Q: The target is the phosphate starvation-inducible protein PhoH from Bacillales, possibly just one domain of it: MKVAILDNGYSFHHRFFQMEEFAYMYDDVLQIRQLHTYDLSQYDTLIVNDRMSLLLLKRYQSYFIKFLQEGKRLVVFGEVLDNWLPGVYWENSEVNFSWWVKEHGDLPLTANNIDHPLYQYVCLSDMKWHYHGTFKVPEGAKSLVDTPDGRSIIYTDDVSYNGELVITTLDPIFHIGLGFIDQSKPFLHGMAKWLKKEVRERTS

The starting nanobody, numbered sequentially along its chain, is: QVQLQESGGGLVQPGGSLRLSCAASGTLIRESIMGWYRQAPGKERELVASISDTDIADYAESVEGRFTISRDNVKNTLYLQMNSLKPEDTAMYYCRDELFLSWGQGTQVTVSS

Structure prediction before any mutation:
């Protein structure tokens, strides 16, 4: 069983996929414009990259829903707008960039469900760099990082579909592809290690 | 800091045309991914057109064939040419820089029979 990641063809996506550092994260890179041409049955995990085209995500909505209904894992980075993934509810956040330079600055996030296997690979501080929005946590889903108002930065949901959703507000691939923020690398490495280990263990 | 200012909205009859403009500062439109969104009264904001940093354009089905997104890299300005306008195109139109997630202020388009 394999991990696929989507490419939208933006320059920072191409730069990310040229980096050897993260090549272990995925088995195949799929072009979203050609999604209908691939045999998705060979993959256990499909990663929806951050900053993907909303128009293309909506165009291929049925492919993502089918993937989940087949008992597979969909991993989504970044904002979810325009209802392209039903049951996932994004709300924009006020600006929280540069909190670390402010007097008494903090990003008041709380770890939750700390027994989740992801916490073997990341800690809360790996996810406290900034965010552009938050998610409502569906009933029965498991938030891993909470905001003070009871929403989530990252959650997993294995009750809304036959498969599993892994949803995060974080956009590490955009930042790494632009070369601006190395602080997102520990988080992405931890995610990659967790996802690759989980795929191998789930296939037996 | 990215700043975006839309213009060119107005009142138009069904079947008419408008061209919207989005003047940008603090970013180079030729190096960004840009989008046009619209929001009708009582509805969610929806993406109607986008253009990539490699000049690939995509359109919502509701506007494909009628709207054209483009940019002028010398003026650092994004455009939306809207032809064959319908009453359902009535909305506030916003440009967005999809790299930095920055919104413009919006310009009103009203298609009145």
């Amino acid at each position: 069983m394999k991990v696929a990641i989507l490419d939208n063809g933006y320059s920072f996506h191409h730069r990310f996929f040229q980096m050897e550092e993260f090549a272990y994260m995925y088995d195949d890179v799929l072009q979203i414009r050609q999604l209908h041409t691939y045999d998705l049955s060979q993959y256990d995990t499909l990663i929806v990259n951050d900053r993907m085209s909303l128009l293309l995500l909506k165009r291929y909505q049925s492919y993502f829903i089918k993937f989940l209904q087949e008992g597979k894992r969909l991993v989504v980075f970044g904002e979810v707008l325009d209802n392209w993934l039903p049951g996932v509810y994004w709300e924009n956040s006020e600006v929280n960039f540069s909190w670390w330079v402010k007097e008494h600055g903090d990003l008041p996030l709380t770890a939750n469900n700390i027994d989740h296997p992801l916490y073997q690979y990341v800690c809360l501080s790996d996810m406290k760099w900034h965010y552009h929005g938050t998610f409502k946590v569906p009933e029965g889903a498991k938030s891993l990082v909470d905001t003070p108002d009871g929403r989530s930065i990252i959650y997993t949901d294995d009750v809304s579909y036959n498969g599993e959703l892994v949803i995060t507000t974080l956009d590490p691939i955009f930042h790494i592809g632009l070369g601006f923020i190395d602080q997102s690398k520990p988080f992405l490495h931890g995610m990659a290690k967790w996802l690759k280990k989980e795929v191998r263990e789930r296939t037996s | 800091q990215v700043q975006l200012q839309e213009s060119g909205g107005g009142l138009v009859q069904p079947g008419g045309s408008l061209r919207l403009s989005c003047a940008a500062s603090g970013t180079l439109i030729r190096e960004s991914i840009m989008g046009w969104y619209r929001q009708a009264p009582g509805k969610e904001r929806e993406l109607v057109a986008s253009i990539s940093d490699t000049d690939i354009a995509d359109y919502a089905e509701s506007v494909e064939g009628r709207f054209t997104i483009s940019r002028d890299n010398v003026k650092n300005t994004l455009y939306l040419q809207m032809n064959s306008l319908k009453p359902e195109d009535t909305a506030m139109y916003y440009c967005r820089d999809e790299l930095f997630l920055s919104w413009g202020q919006g310009t009103q388009v009203t298609v009145s029979s």

A: Every structure and binding outcome here is a computer prediction, not a measurement.

Q: Is Y59R+L101H predicted to improve on the starting sequence? The binder's Tyr59, in CDR2, grazes target Leu55 and Arg59, while its Leu101, in CDR3, rests against target Arg51 and His132.

A: No, it is a large step backward. No reliable bound arrangement emerges, so neither replacement can be singled out.

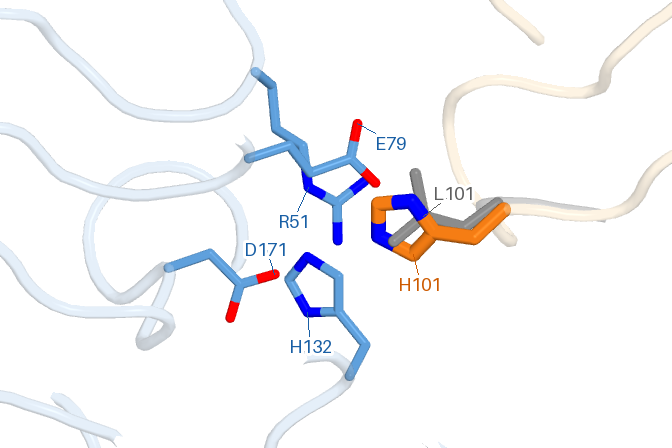
L101H near target Arg51, Glu79, His132 and Asp171, with the old side chain gray, the new one orange and target residues blue. The close-ups each come from a single predicted structure, whose polar contacts are dashed; the discussion ignores those that don't recur across predictions.

Q: Is L101N, at that same leucine beside target Arg51 and His132, expected to engage the target more strongly?

A: No, less strongly. Asn101 holds no lasting contact, and new ones from binder Asp58 and Glu64 do not compensate. A small polar group probably cannot reproduce leucine's packing.

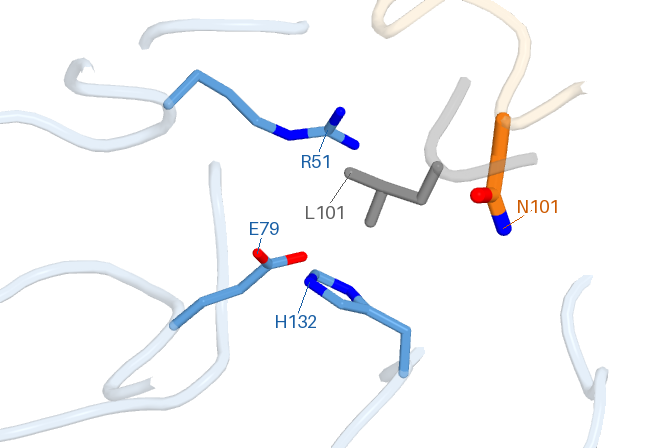
L101N with target Arg51, Glu79 and His132.

Q: The binder's Asp58, in CDR2, forms a salt bridge with target Arg33. Is predicted binding worse after D58N?

A: Yes, much worse. Asn58 only brushes target Leu55, and binder Ser52 loses its packing on target Tyr10, as does Asp53 its hydrogen bond to Ser11. Giving up the charge pair with nothing substantial in return may unsettle CDR2.

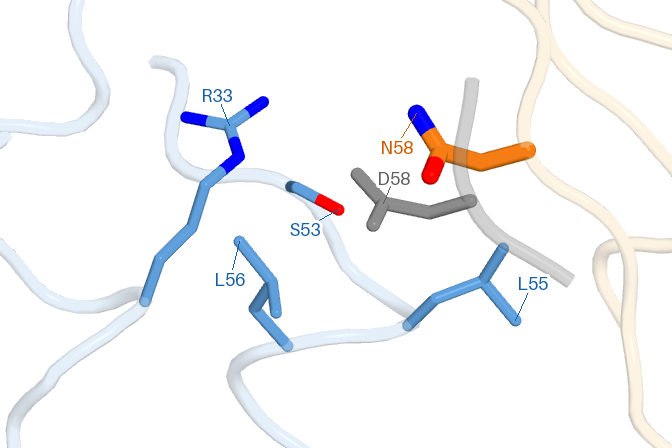
D58N with target Arg33, Ser53, Leu55 and Leu56.

Q: S52L replaces the CDR2 serine lying against target Tyr10. Keep or toss?

A: Toss; predicted binding worsens. Leu52 touches target Gly9 as well as Tyr10, so the contacts alone don't explain it. The space may suit a small side chain.

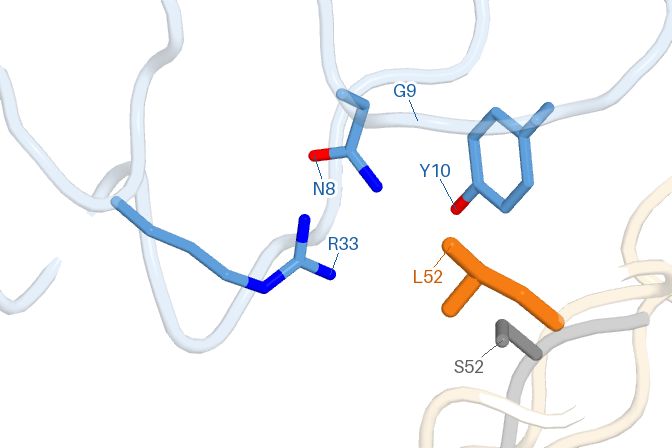
S52L with target Asn8, Gly9, Tyr10 and Arg33.

Q: The binder's Ile33, in CDR1, sits against target Tyr10 and Phe12. Is I33K a predicted improvement?

A: No, a major setback. Lys33 packs against Tyr10 and hydrogen-bonds to it, but leaves Phe12. Binder Phe100 reaches target Phe174, while Ser52, Asp53 and Leu99 each lose a contact. A long, charged side chain seems to disrupt this aromatic patch.

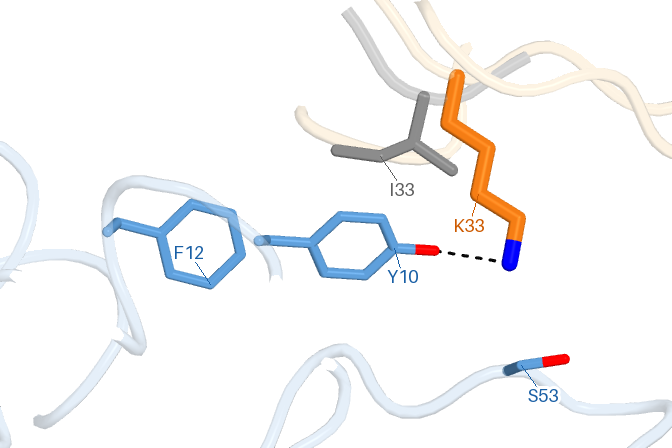
I33K with target Tyr10, Phe12 and Ser53.

Q: The binder's Asp53 hydrogen-bonds to target Ser11, including its backbone. Its Leu99, in CDR3, packs against target Phe12 and Phe174 and makes a backbone hydrogen bond to Arg51. Should D53H+L99I give a stronger predicted grip?

A: No, a far weaker one, with no dependable placement on the target. Either the ring at 53 or the altered branching at 99 could be responsible.

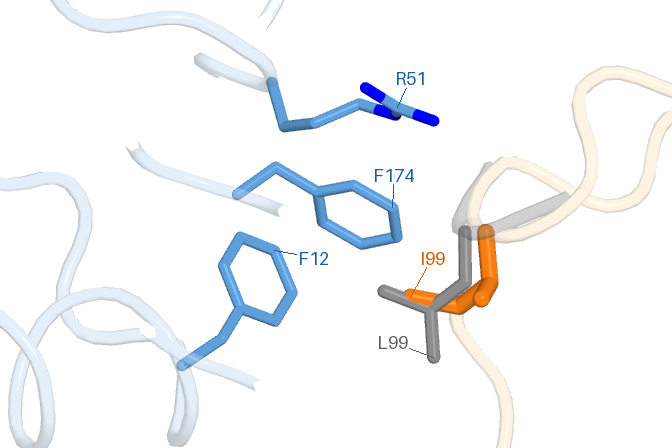
L99I with target Phe12, Arg51 and Phe174.

Q: D53G+E98D changes that same aspartate and the binder's Glu98, which makes a backbone hydrogen bond to target Arg51 but lies near the like-charged Glu79. Is this candidate predicted to bind worse?

A: Yes, far worse. Gly53 has no stable contact and Asp98 merely skims Arg51, although binder Phe100 gains target Phe174. Hydrogen bonds disappear at both positions, and either loss may matter.

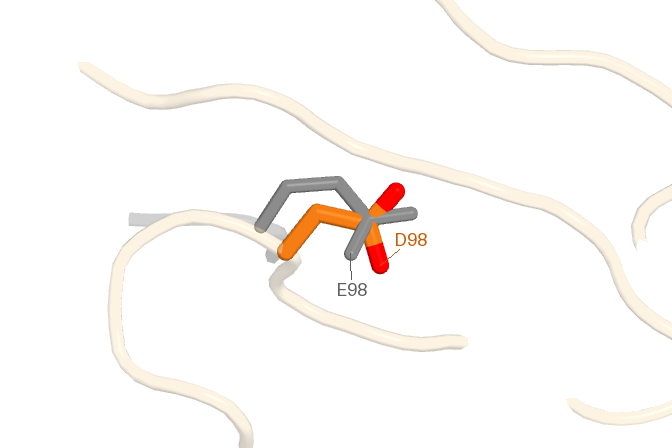
E98D, with no target residue close enough to be drawn.

Q: L99M replaces the leucine against target Phe12 and Phe174. Keep or toss?

A: Keep; predicted binding improves, and this becomes the parent sequence. Met99 retains both contacts and the backbone bond to Arg51, and adds target Leu178. Its longer, flexible side chain probably fits further into this hydrophobic patch.

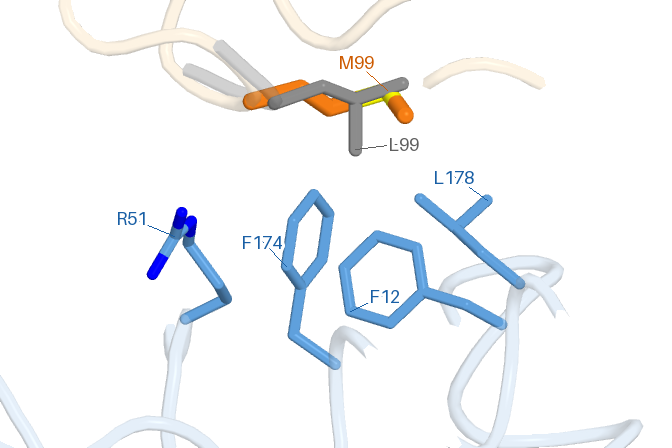
L99M with target Phe12, Arg51, Phe174 and Leu178.

Q: I33P+D58L replaces the isoleucine on target Tyr10 and Phe12 and the aspartate paired with target Arg33. Is it predicted to beat the parent sequence?

A: No, they are roughly equal, so the parent sequence stays. Pro33 keeps only Tyr10, and Leu58 trades the salt bridge for packing on target Leu56. That hydrophobic contact may offset the losses, though the two effects cannot be separated.

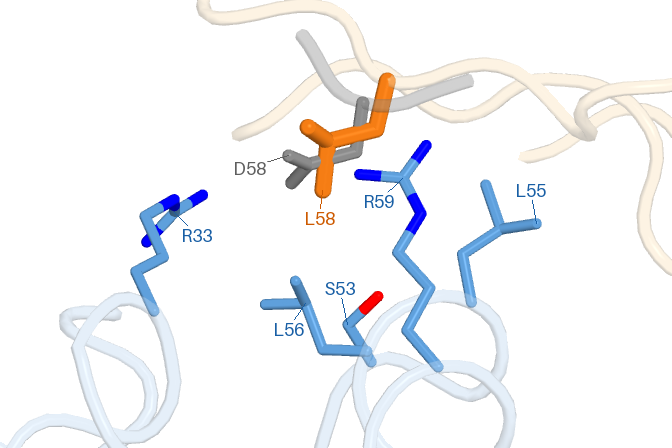
D58L with target Arg33, Ser53, Leu55, Leu56 and Arg59.

Q: The binder's Tyr59 only grazes the target, and its Phe100, in CDR3, has no consistent contact. Is Y59R+F100W expected to bind more strongly?

A: Yes, more strongly, and both replacements enter the parent sequence. Binder Arg59 just brushes target Leu55, whereas Trp100 packs against target Phe174, Leu178 and Phe180. The broad indole ring is a plausible source of the gain, but this pair does not isolate it.

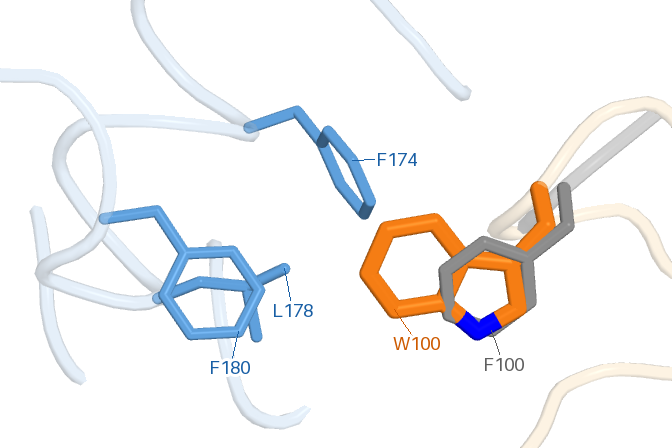
F100W with target Phe174, Leu178 and Phe180.

Q: The binder's Met99 touches target Phe12, Phe174 and Leu178. Does M99F make predicted binding worse?

A: Yes, it does. Phe99 keeps the same partners, but neighboring Trp100 loses target Leu178. A rigid ring may crowd the tryptophan where methionine can bend.

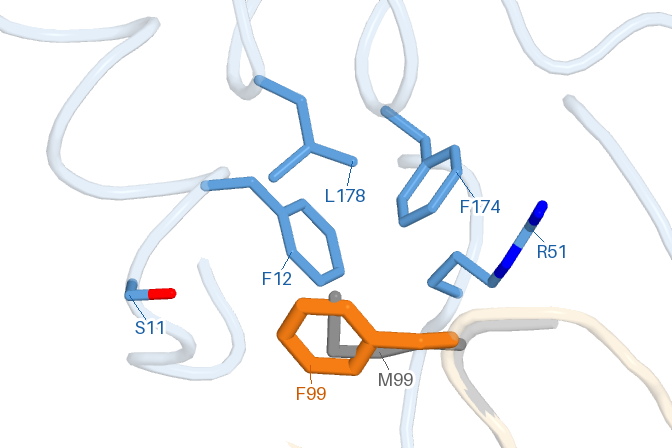
M99F with target Ser11, Phe12, Arg51, Phe174 and Leu178.

Q: W100M replaces the tryptophan on target Phe174, Leu178 and Phe180. Keep or toss?

A: Toss; modelled binding weakens. Met100 finds no steady partner, and binder Glu98 loses its backbone bond to target Arg51. Since phenylalanine also lacked steady contact here in the earlier parent sequence, tryptophan's size probably matters beyond hydrophobicity alone.

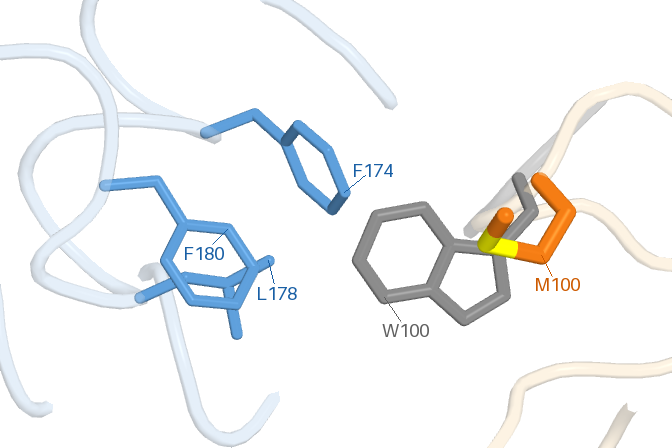
W100M with target Phe174, Leu178 and Phe180.

Q: In CDR2, Ser50 lightly touches target Leu55 and Asp58 pairs with target Arg33. Is S50D+D58Y a predicted advance on the parent sequence?

A: No, it is about level and is not carried forward. Asp50 hydrogen-bonds to target Ser53, while Tyr58 hydrogen-bonds to Arg33 and packs against it and target Leu56. These contacts may make up for the salt bridge.

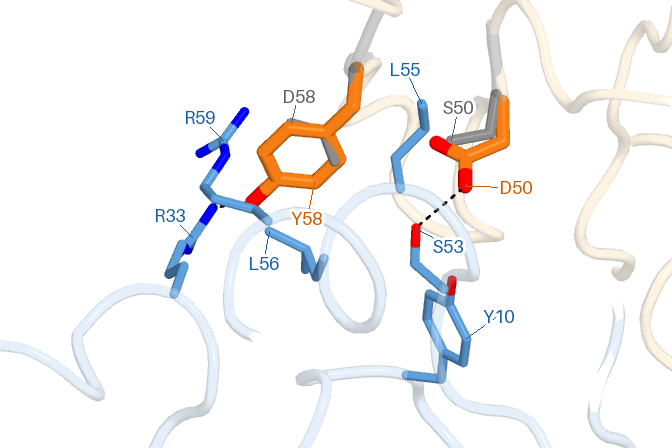
S50D+D58Y with target Tyr10, Arg33, Ser53, Leu55, Leu56 and Arg59.

Q: Is I33T, at the isoleucine against target Tyr10 and Phe12, expected to tighten binding?

A: No, it loosens it greatly. Thr33 keeps Tyr10 but loses Phe12. Proline also lost Phe12 in a candidate that held level with a second replacement, so threonine's polarity may be part of the cost.

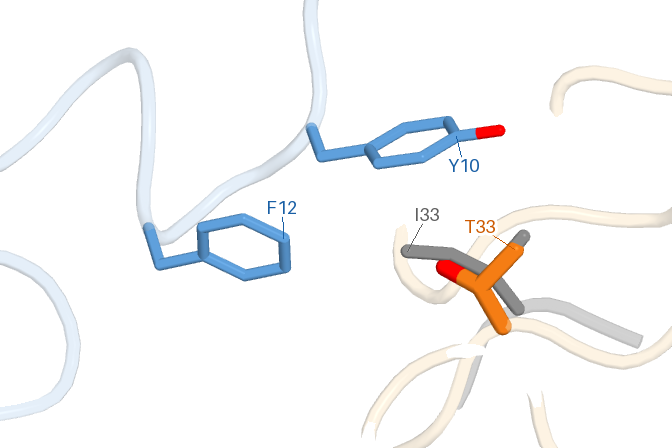
I33T with target Tyr10 and Phe12.

Q: The binder's Ile56, in CDR2, makes only glancing contact with target Arg33. Is predicted binding worse after I56R?

A: No, it is better, and Arg56 joins the parent sequence. It packs against target Arg33 despite their shared positive charge. Arginines can stack their flat ends, and binder Asp58, also paired with Arg33, may soften the repulsion.

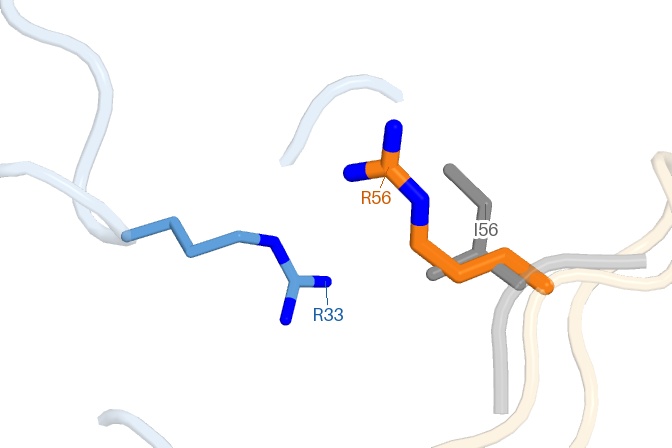
I56R with target Arg33.

Q: R56W+R96H replaces that arginine against target Arg33 and the binder's Arg96, in CDR3, which forms a salt bridge with target Glu79. Keep or toss?

A: Toss; predicted binding falls sharply. Trp56 still lies against Arg33, but His96 makes no lasting contact. Binder Thr54 gains target Gly9 and Ser11, while Met99 loses Phe12 and Glu44 loses Asp82. The missing salt bridge is a likely cause, though Trp56 may contribute.

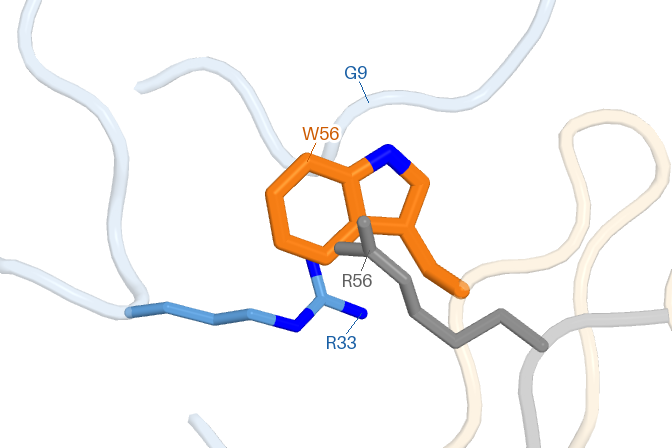
R56W with target Gly9 and Arg33.

Q: Is D53G alone, removing the aspartate that hydrogen-bonds to target Ser11, a predicted improvement?

A: No, it is a large step backward. Gly53 has no steady contact, and binder Ser52 comes off target Tyr10. The aspartate probably anchors this part of CDR2, and glycine's flexibility may add to the loss.

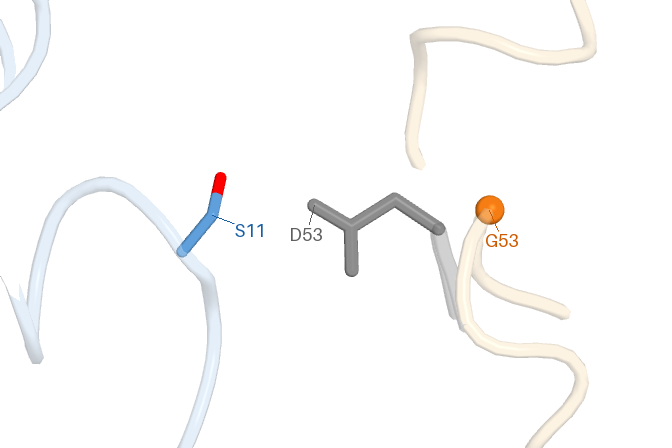
D53G with target Ser11.

Q: The binder's Arg59 skims target Leu55, and its Leu101 rests on target Arg51 and His132. Is R59L+L101F expected to engage more strongly?

A: No, far less strongly. Leu59 makes only faint contacts, and Phe101 keeps Arg51 and His132 while adding target Glu79. Binder Tyr37 gains target Leu54, and Glu44 loses Asp82. These shifts don't clearly explain the drop, and either replacement could be behind it.

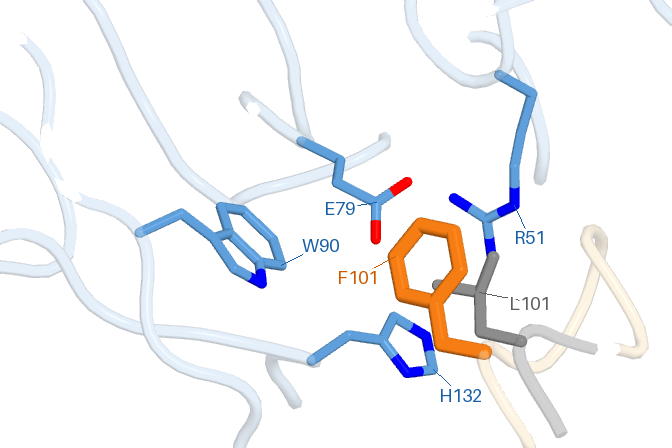
L101F with target Arg51, Glu79, Trp90 and His132.

Q: Which sequence comes out best overall?

A: The one carrying I56R+Y59R+L99M+F100W, predicted to bind far better than the start and with a confidently modelled interface: QVQLQESGGGLVQPGGSLRLSCAASGTLIRESIMGWYRQAPGKERELVASISDTDRADRAESVEGRFTISRDNVKNTLYLQMNSLKPEDTAMYYCRDEMWLSWGQGTQVTVSS

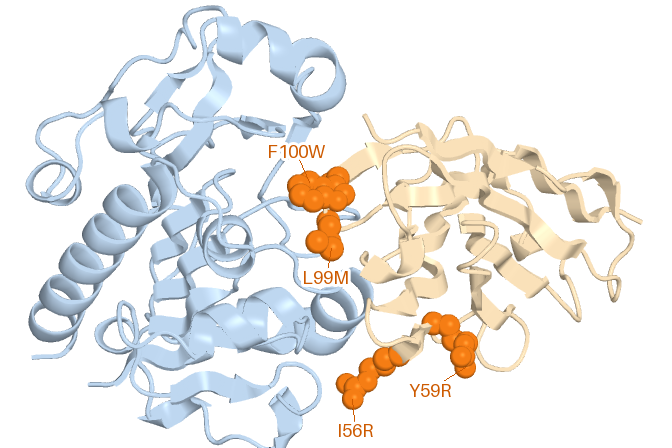
The whole final complex, with the target pale blue, the binder pale orange and side chains that differ from the start as orange spheres.

Q: What does this target want from a binder?

A: The predictions favor hydrophobic CDR3 side chains of particular shapes: flexible Met99 against target Phe12, Phe174 and Leu178, broad Trp100 across Phe174, Leu178 and Phe180, and Leu101 against Arg51 and His132. They also favor nonpolar Ile33 on target Tyr10 and Phe12, with a small Ser52 on Tyr10. Framework Leu47 rests on target Leu54 and Leu55, though no candidate varies it.

Among polar contacts, they favor binder Asp53 bonded to target Ser11, Arg56 against target Arg33 and, less certainly, Arg96 paired with Glu79 and Glu98 holding Arg51 through the backbone. Binder Asp58 suits target Arg33, although leucine or tyrosine reaching target Leu56 holds level in paired replacements.

They disfavor lysine or threonine at binder position 33, leucine at 52, glycine at 53, asparagine at 58 or 101, phenylalanine at 99 and methionine at 100. Extra contacts do not guarantee a predicted gain, especially when a replacement dislodges its neighbors.